The target was a PIN domain-containing protein from the TACK group.

Target sequence: MYLFDASAVVNILKRGRASALYQGAVLDLTVYEAFNAVWKELYLLRRIDIDTAHSYVKALSRVFDVLPTFTVRGVESEVLKLAGELGVAFYDGSYVYTAASRGLTLVTDDKG

Starting minibinder: RRRRSSGSGSSSDEDEELKEKITRLLAEMFILWARQNGVSLAEAQSLGRKLAARLRRMNLQEVEAVWPAGDFAKIARELQ

Here is the predicted structure of the unmutated complex.
Amino acid sequence: MYLFDASAVVNILKRGRASALYQGAVLDLTVYEAFNAVWKELYLLRRIDIDTAHSYVKALSRVFDVLPTFTVRGVESEVLKLAGELGVAFYDGSYVYTAASRGLTLVTDDKG
Amino acid sequence: RRRRSSGSGSSSDEDEELKEKITRLLAEMFILWARQNGVSLAEAQSLGRKLAARLRRMNLQEVEAVWPAGDFAKIARELQ
Repeated sequence: MYLFDASAVVNILKRGRASALYQGAVLDLTVYEAFNAVWKELYLLRRIDIDTAHSYVKALSRVFDVLPTFTVRGVESEVLKLAGELGVAFYDGSYVYTAASRGLTLVTDDKG
Repeated sequence: RRRRSSGSGSSSDEDEELKEKITRLLAEMFILWARQNGVSLAEAQSLGRKLAARLRRMNLQEVEAVWPAGDFAKIARELQ
């Protein structure tokens, strides 16, 4: 079972690999990061047009309707400690902590 | 067998709700994929509706089998 970050989810959609999402999970954080990635592609980087951006929004919304969504609410101190030990941001610590505590394999396209 | 506690009754309703969510997911991902492969928005949406209609005639177990096997190029050929 996999825990996806936003970069992984967006790349799966970009490549049309629906099977890769099967039995996967995300964080509540992933939702915001994924829609922000669409915002960047549309307005900042101008790599996609508005119709394509809406298509991504629709697909992402359906992903988050289906995939289990976890949160670090209630374990913030544990996440902060782990992030500090690993020398990473709280966001990265949230993914690592959730994957470890729930026995999930973390999937990311990001370095770090 | 129809003996269901709240969980089992909820499970049957949850199965239909989950199937509809998966149906919408696969349709929207297919539409996005088709658009990225040069299909017009109108045609991609038409094919997406055909896929959704096909999935809605299935039960949850059948729809869940489409998901891990999902090859959108193969699906597109079958829908034409």

All structures and binding effects here are computed predictions, and only experiments could confirm them.

The first variant combined the binder mutations L32->F and E64->Q and scored level with the starting design, which remained the incumbent. On binder helix 1, L32 lay against target L13, S55 and Y56. The larger phenylalanine kept those neighbours and also reached target A59, without evident benefit. Position 64, on helix 3, only grazed target Y22 as either glutamate or glutamine.

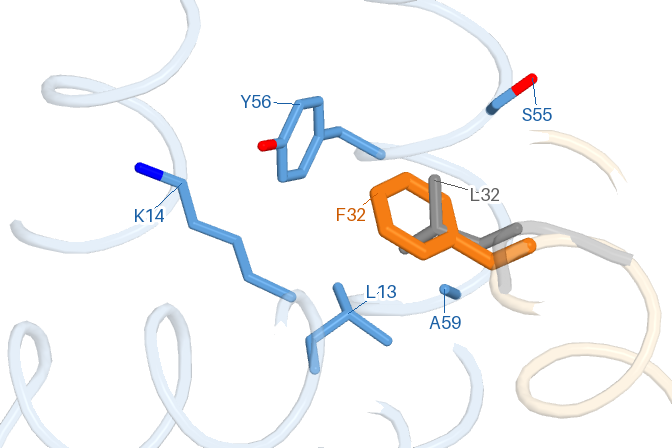
Binder L32->F, with the old side chain in gray, the new one in orange, and target L13, K14, S55, Y56 and A59 in blue. Dashes in these pictures mark polar contacts in a single prediction; the description keeps to bonds found in a majority of the models.

W33->S with G70->Y left predicted affinity about the same, and neither was kept. Binder W33, on helix 1, only brushed target G16, as did serine. In a binder loop, Y70 formed a backbone hydrogen bond with target A18 where glycine had made no steady contact, and binder F72 gained another with target G16. Such bonds replace bonds to water, which may explain why they brought no net gain.

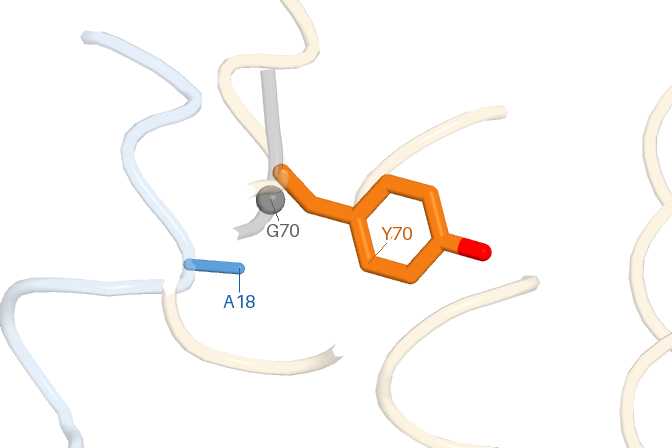
Binder G70->Y beside target A18.

The variant carrying L25->V, E28->G and R35->L scored far below the incumbent. It could not be placed reliably on the target, so only the old contacts offered clues. Along binder helix 1, L25 had nestled against target R62, V63 and V66, E28 had lain along target K58, A59 and R62, and R35 had hydrogen-bonded to target S55. Glycine also tends to destabilize helices, but no single mutation could be blamed.

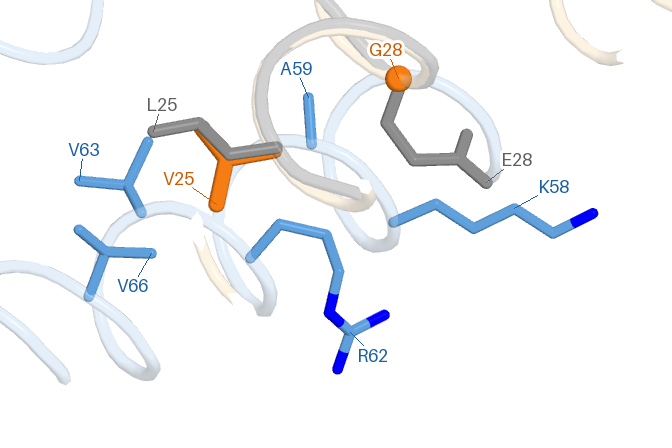
Binder L25->V and E28->G laid onto the earlier design's pose, with target K58, A59, R62, V63 and V66.

With K21->H and L32->M, the binder was predicted to bind far more weakly, and its position on the target was uncertain. Binder K21, on helix 1, had only skimmed target D65 and V66, while L32 had sat against target L13, S55 and Y56. A flexible methionine might fill that site less well, or the lysine's charge might matter near target D65. The pair did not separate these possibilities.

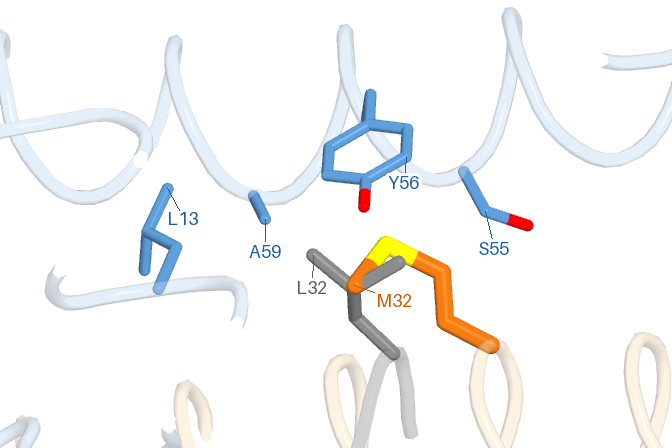
Binder L32->M among target L13, S55, Y56 and A59.

Pairing L25->H with Q45->M made predicted affinity far lower, and no dependable complex emerged. Binder Q45, on helix 2, had been only marginally in touch with target K58, whereas L25 had covered the nonpolar side chains of target V63 and V66. A polar ring against those valines seemed the likelier cause, though it was not tested alone.

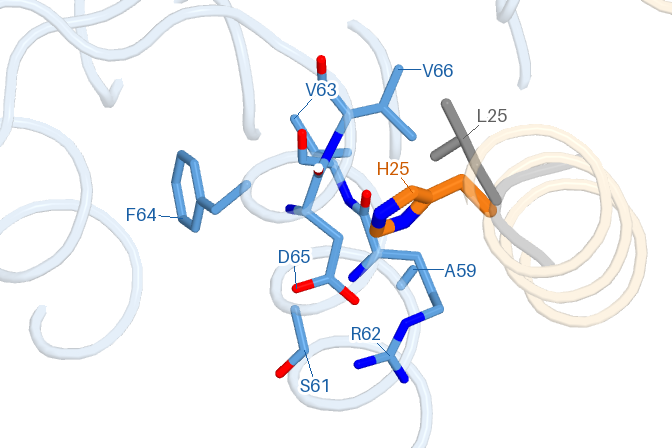
Binder L25->H laid onto the earlier design's pose, near target A59, R62, V63 and V66.

E28->D together with R35->M scored above the starting design and became the incumbent. The shorter D28 gave up target A59, stayed against target K58 and R62, and formed a salt bridge with that arginine. Binder position 35 traded its hydrogen bond to target S55 for contact with target D51. Elsewhere, binder L41 met target D51, binder Q36 settled against target Y56, and binder R24 came close to the like charge of target R62. The salt bridge was a plausible source of the gain, but neither mutation was isolated.

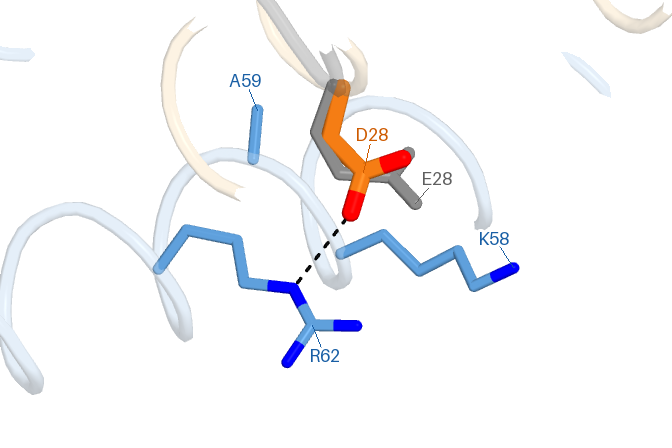
Binder E28->D with target K58, A59 and R62.

On this new background, K21->I and L32->F gave a far lower predicted affinity. Binder I21 still grazed target V66 but no longer target D65. F32 kept the leucine's partners and added target K14, while binder M29 reached target V63 and binder W33 reached target R15. These added contacts did not explain the drop. Since F32 had been tolerated earlier, suspicion fell on the loss of K21, although the background had also changed.

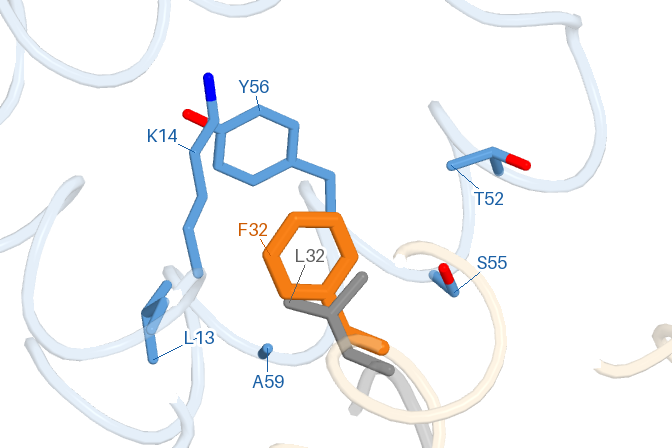
Binder L32->F among target L13, K14, T52, S55, Y56 and A59.

The single mutation L25->V scored far below the incumbent. Valine still touched target R62, V63 and V66, and binder K21 closed in on target V66, but binder W67 lost target L67. Valine is shorter than leucine, branches next to the backbone and favors helices less, so it probably fitted this patch less snugly despite having the same neighbours.

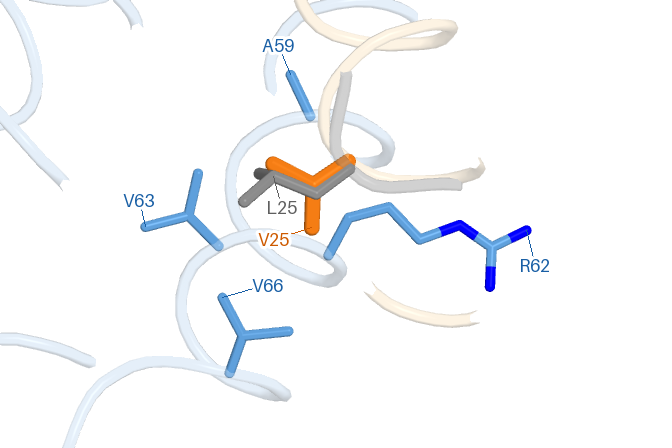
Binder L25->V against target A59, R62, V63 and V66.

A variant with L32->H and W67->M was predicted to bind more weakly. Binder H32 hydrogen-bonded to target S55 but let go of the nonpolar target L13, and binder Q36 lost its hold on target Y56. On helix 3, W67 had spread across target A18, L21, Y22, V66 and L67 and hydrogen-bonded to the A18 backbone. Methionine retained only Y22 of these. New backbone hydrogen bonds from binder M67 and P68 to target S19 apparently did not make up for the losses.

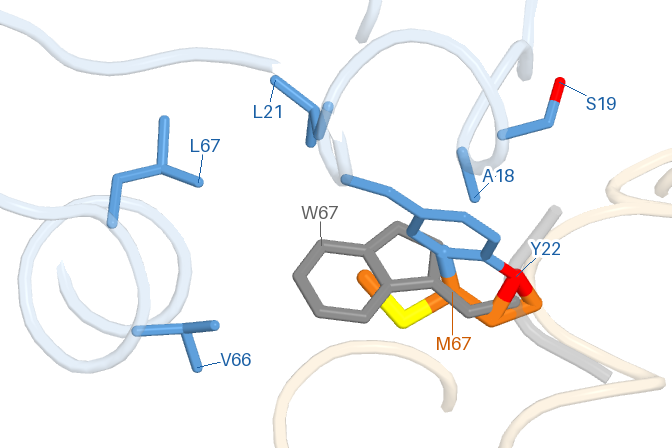
Binder W67->M with target A18, S19, L21, Y22, V66 and L67.

Predicted affinity was higher with R1->S, L18->R and Q36->N, and all three were carried forward. Binder position 1, in a loop, had no lasting contact before or after. On helix 1, R18 just reached target V66, which leucine had not. The shorter N36 kept the hydrogen bond to target Y56 but lost its packing there and its bond to the backbone of target K14. The contacts did not account for the improvement.

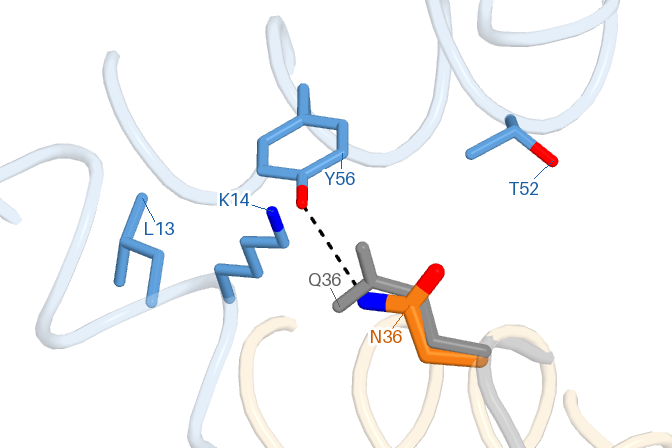
Binder Q36->N near target L13, K14, T52 and Y56.

R24->L made no real difference to predicted affinity and was not adopted. Binder R24, on helix 1, rested against target R62, bringing two positive charges together. Leucine kept the contact without the charge, so any repulsion had probably cost little.

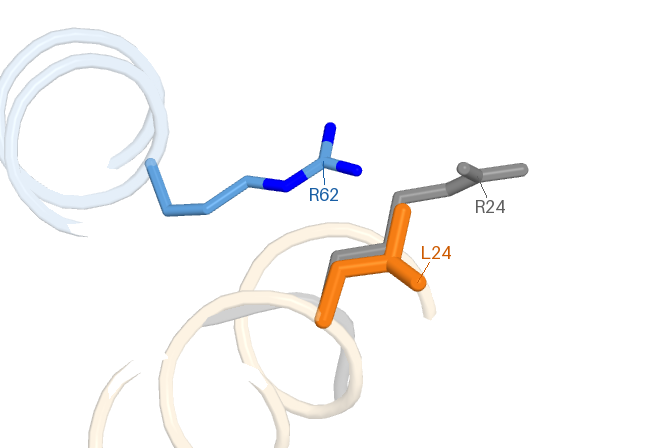
Binder R24->L beside target R62.

With R24->W, the design scored about even with the incumbent, which stayed in place. Tryptophan also leaned on target R62. An aromatic ring can stack favorably with arginine, but no such advantage showed here.

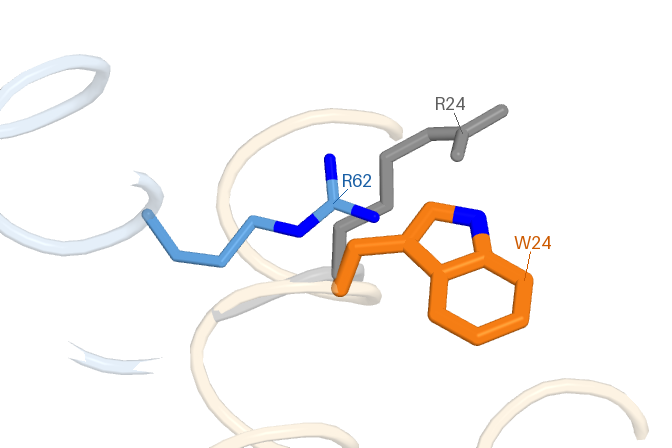
Binder R24->W beside target R62.

The P68->K variant was predicted to bind more tightly and took over as the incumbent. On binder helix 3, lysine lay against target Y22 as proline had. The new contacts arose elsewhere: binder E64 hydrogen-bonded to target Y22, and binder M35 reached target T52. Replacing the rigid proline may have let the helix settle more comfortably against the target.

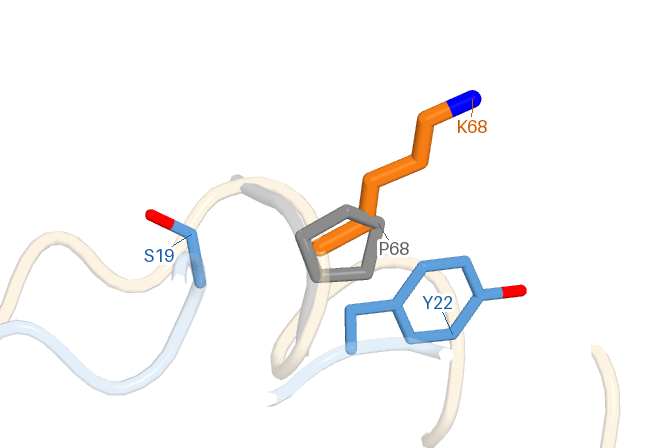
Binder P68->K with target S19 and Y22.

Combining L26->Q, A69->P and F72->L lowered predicted affinity greatly. On binder helix 4, F72 had covered target G16 and A18, whereas leucine scarcely reached G16. Binder position 26, on helix 1, lost its faint contact with target A18, and position 69 still skimmed target S19. Also gone were the contacts of binder W33, E64 and W67 with target G16, Y22 and L67, respectively. The missing ring, a proline in helix 3 or a polar residue at 26 could each have unsettled the interface.

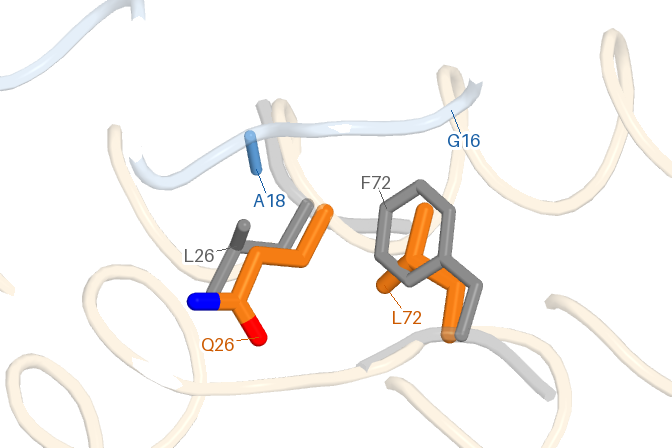
Binder F72->L and L26->Q near target G16 and A18.

L41->I scored on a par with the incumbent and was set aside. From binder helix 2, either isomer touched target D51, suggesting little demand for an exact shape. Binder M35 lost target T52 at no apparent cost.

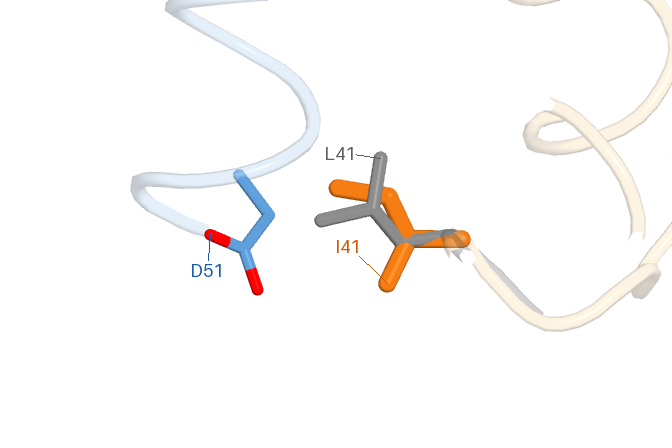
Binder L41->I beside target D51.

After W67->F, predicted affinity was essentially unchanged, so tryptophan stayed. Phenylalanine held on to target A18, L21 and Y22 but gave up target V66, L67 and the hydrogen bond to the A18 backbone. Binder I22 moved against target V66, perhaps compensating. An aromatic face seemed to matter more here than the hydrogen bond.

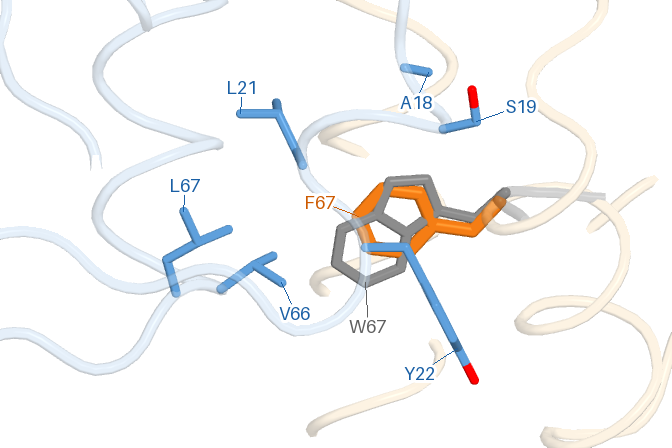
Binder W67->F with target A18, S19, L21, Y22, V66 and L67.

The variant with R24->Y and L41->R was predicted to bind about as tightly as the incumbent and did not replace it. Binder Y24 stayed against target R62, and binder R41 against target D51. Although the latter pair had opposite charges, no salt bridge appeared.

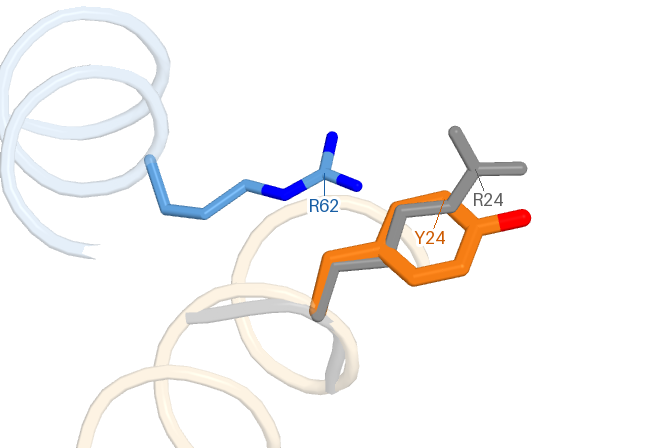
Binder R24->Y beside target R62.

Together, I22->L, R24->S and L25->I scored far below the incumbent. On binder helix 1, position 22 lost its light touch on target V66, S24 still met target R62, and I25 kept target R62 and V66 but lost V63. Binder E64 and W67 lost their hydrogen bonds to the target, and W67 also left target V66. Isoleucine branches next to the backbone as valine does, making position 25 the leading suspect, though the other mutations may have contributed.

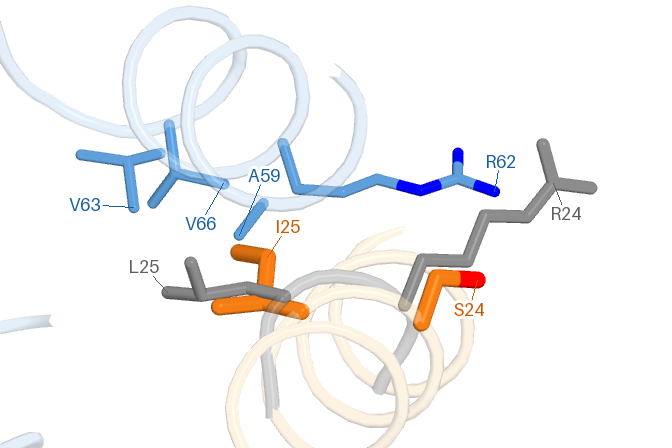
Binder L25->I and R24->S with target A59, R62, V63 and V66.

R24->V, M35->Q and E64->M left predicted affinity where it was, and none was kept. Binder V24 remained against target R62. Q35 exchanged contact with target D51 and T52 for a hydrogen bond to target S55, while M64 replaced a hydrogen bond to target Y22 with nonpolar contact. These trades were either minor or cancelled out.

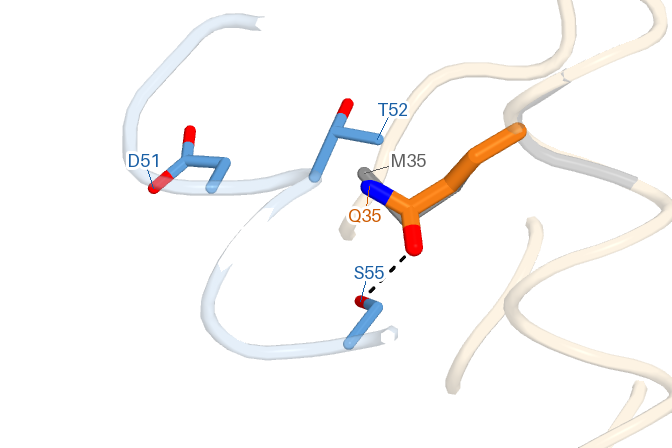
Binder M35->Q near target D51, T52 and S55.

The best design overall carried R1->S, L18->R, E28->D, R35->M, Q36->N and P68->K. Its predicted affinity was far higher than that of the starting design, and its interface was modelled with confidence.

Final sequence: SRRRSSGSGSSSDEDEERKEKITRLLADMFILWAMNNGVSLAEAQSLGRKLAARLRRMNLQEVEAVWKAGDFAKIARELQ

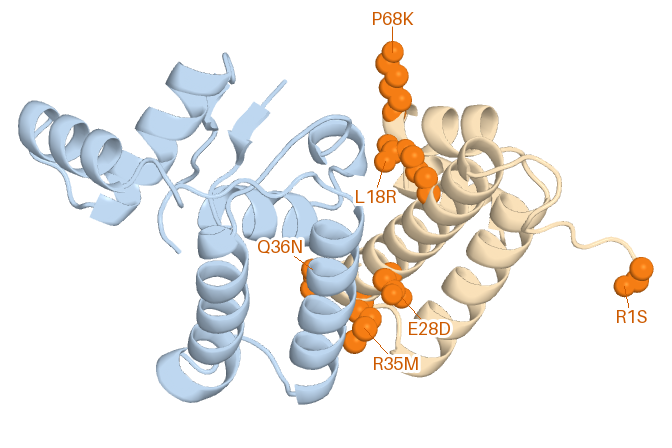
The whole final complex, with the target in pale blue, the binder in pale orange and the side chains that differ from the start as orange spheres.

The predictions favored a binder whose first helix presented a nonpolar stripe: L25 against target R62, V63 and V66, M29 against target L13, A18 and L21, and L32 against target L13, S55 and Y56. Leucine at 25 was the clearest requirement, since every variant that replaced it scored far lower, including valine alone. Binder M29 was never varied, and leucine was the safest choice at 32. Polar contacts flanked the stripe, with binder D28 salt-bridged to target R62 and binder N36 hydrogen-bonded to target Y56 and, in the final model, the backbone of target K14. Both arrived alongside other mutations, so their individual worth remained uncertain.

Around target A18, L21 and Y22, the predictions favored an aromatic residue at binder position 67, either tryptophan or phenylalanine, and lysine over proline at 68, with binder F72 retained over target G16 and A18. Binder positions 24, 41 and 64 accepted varied chemistry. The main thing to avoid was a smaller, differently branched or polar side chain at binder position 25. On the weaker evidence of combined mutations, it also looked risky to replace binder K21, L26 or F72, to put histidine or methionine at 32, to remove the ring at 67, or to introduce proline at 69.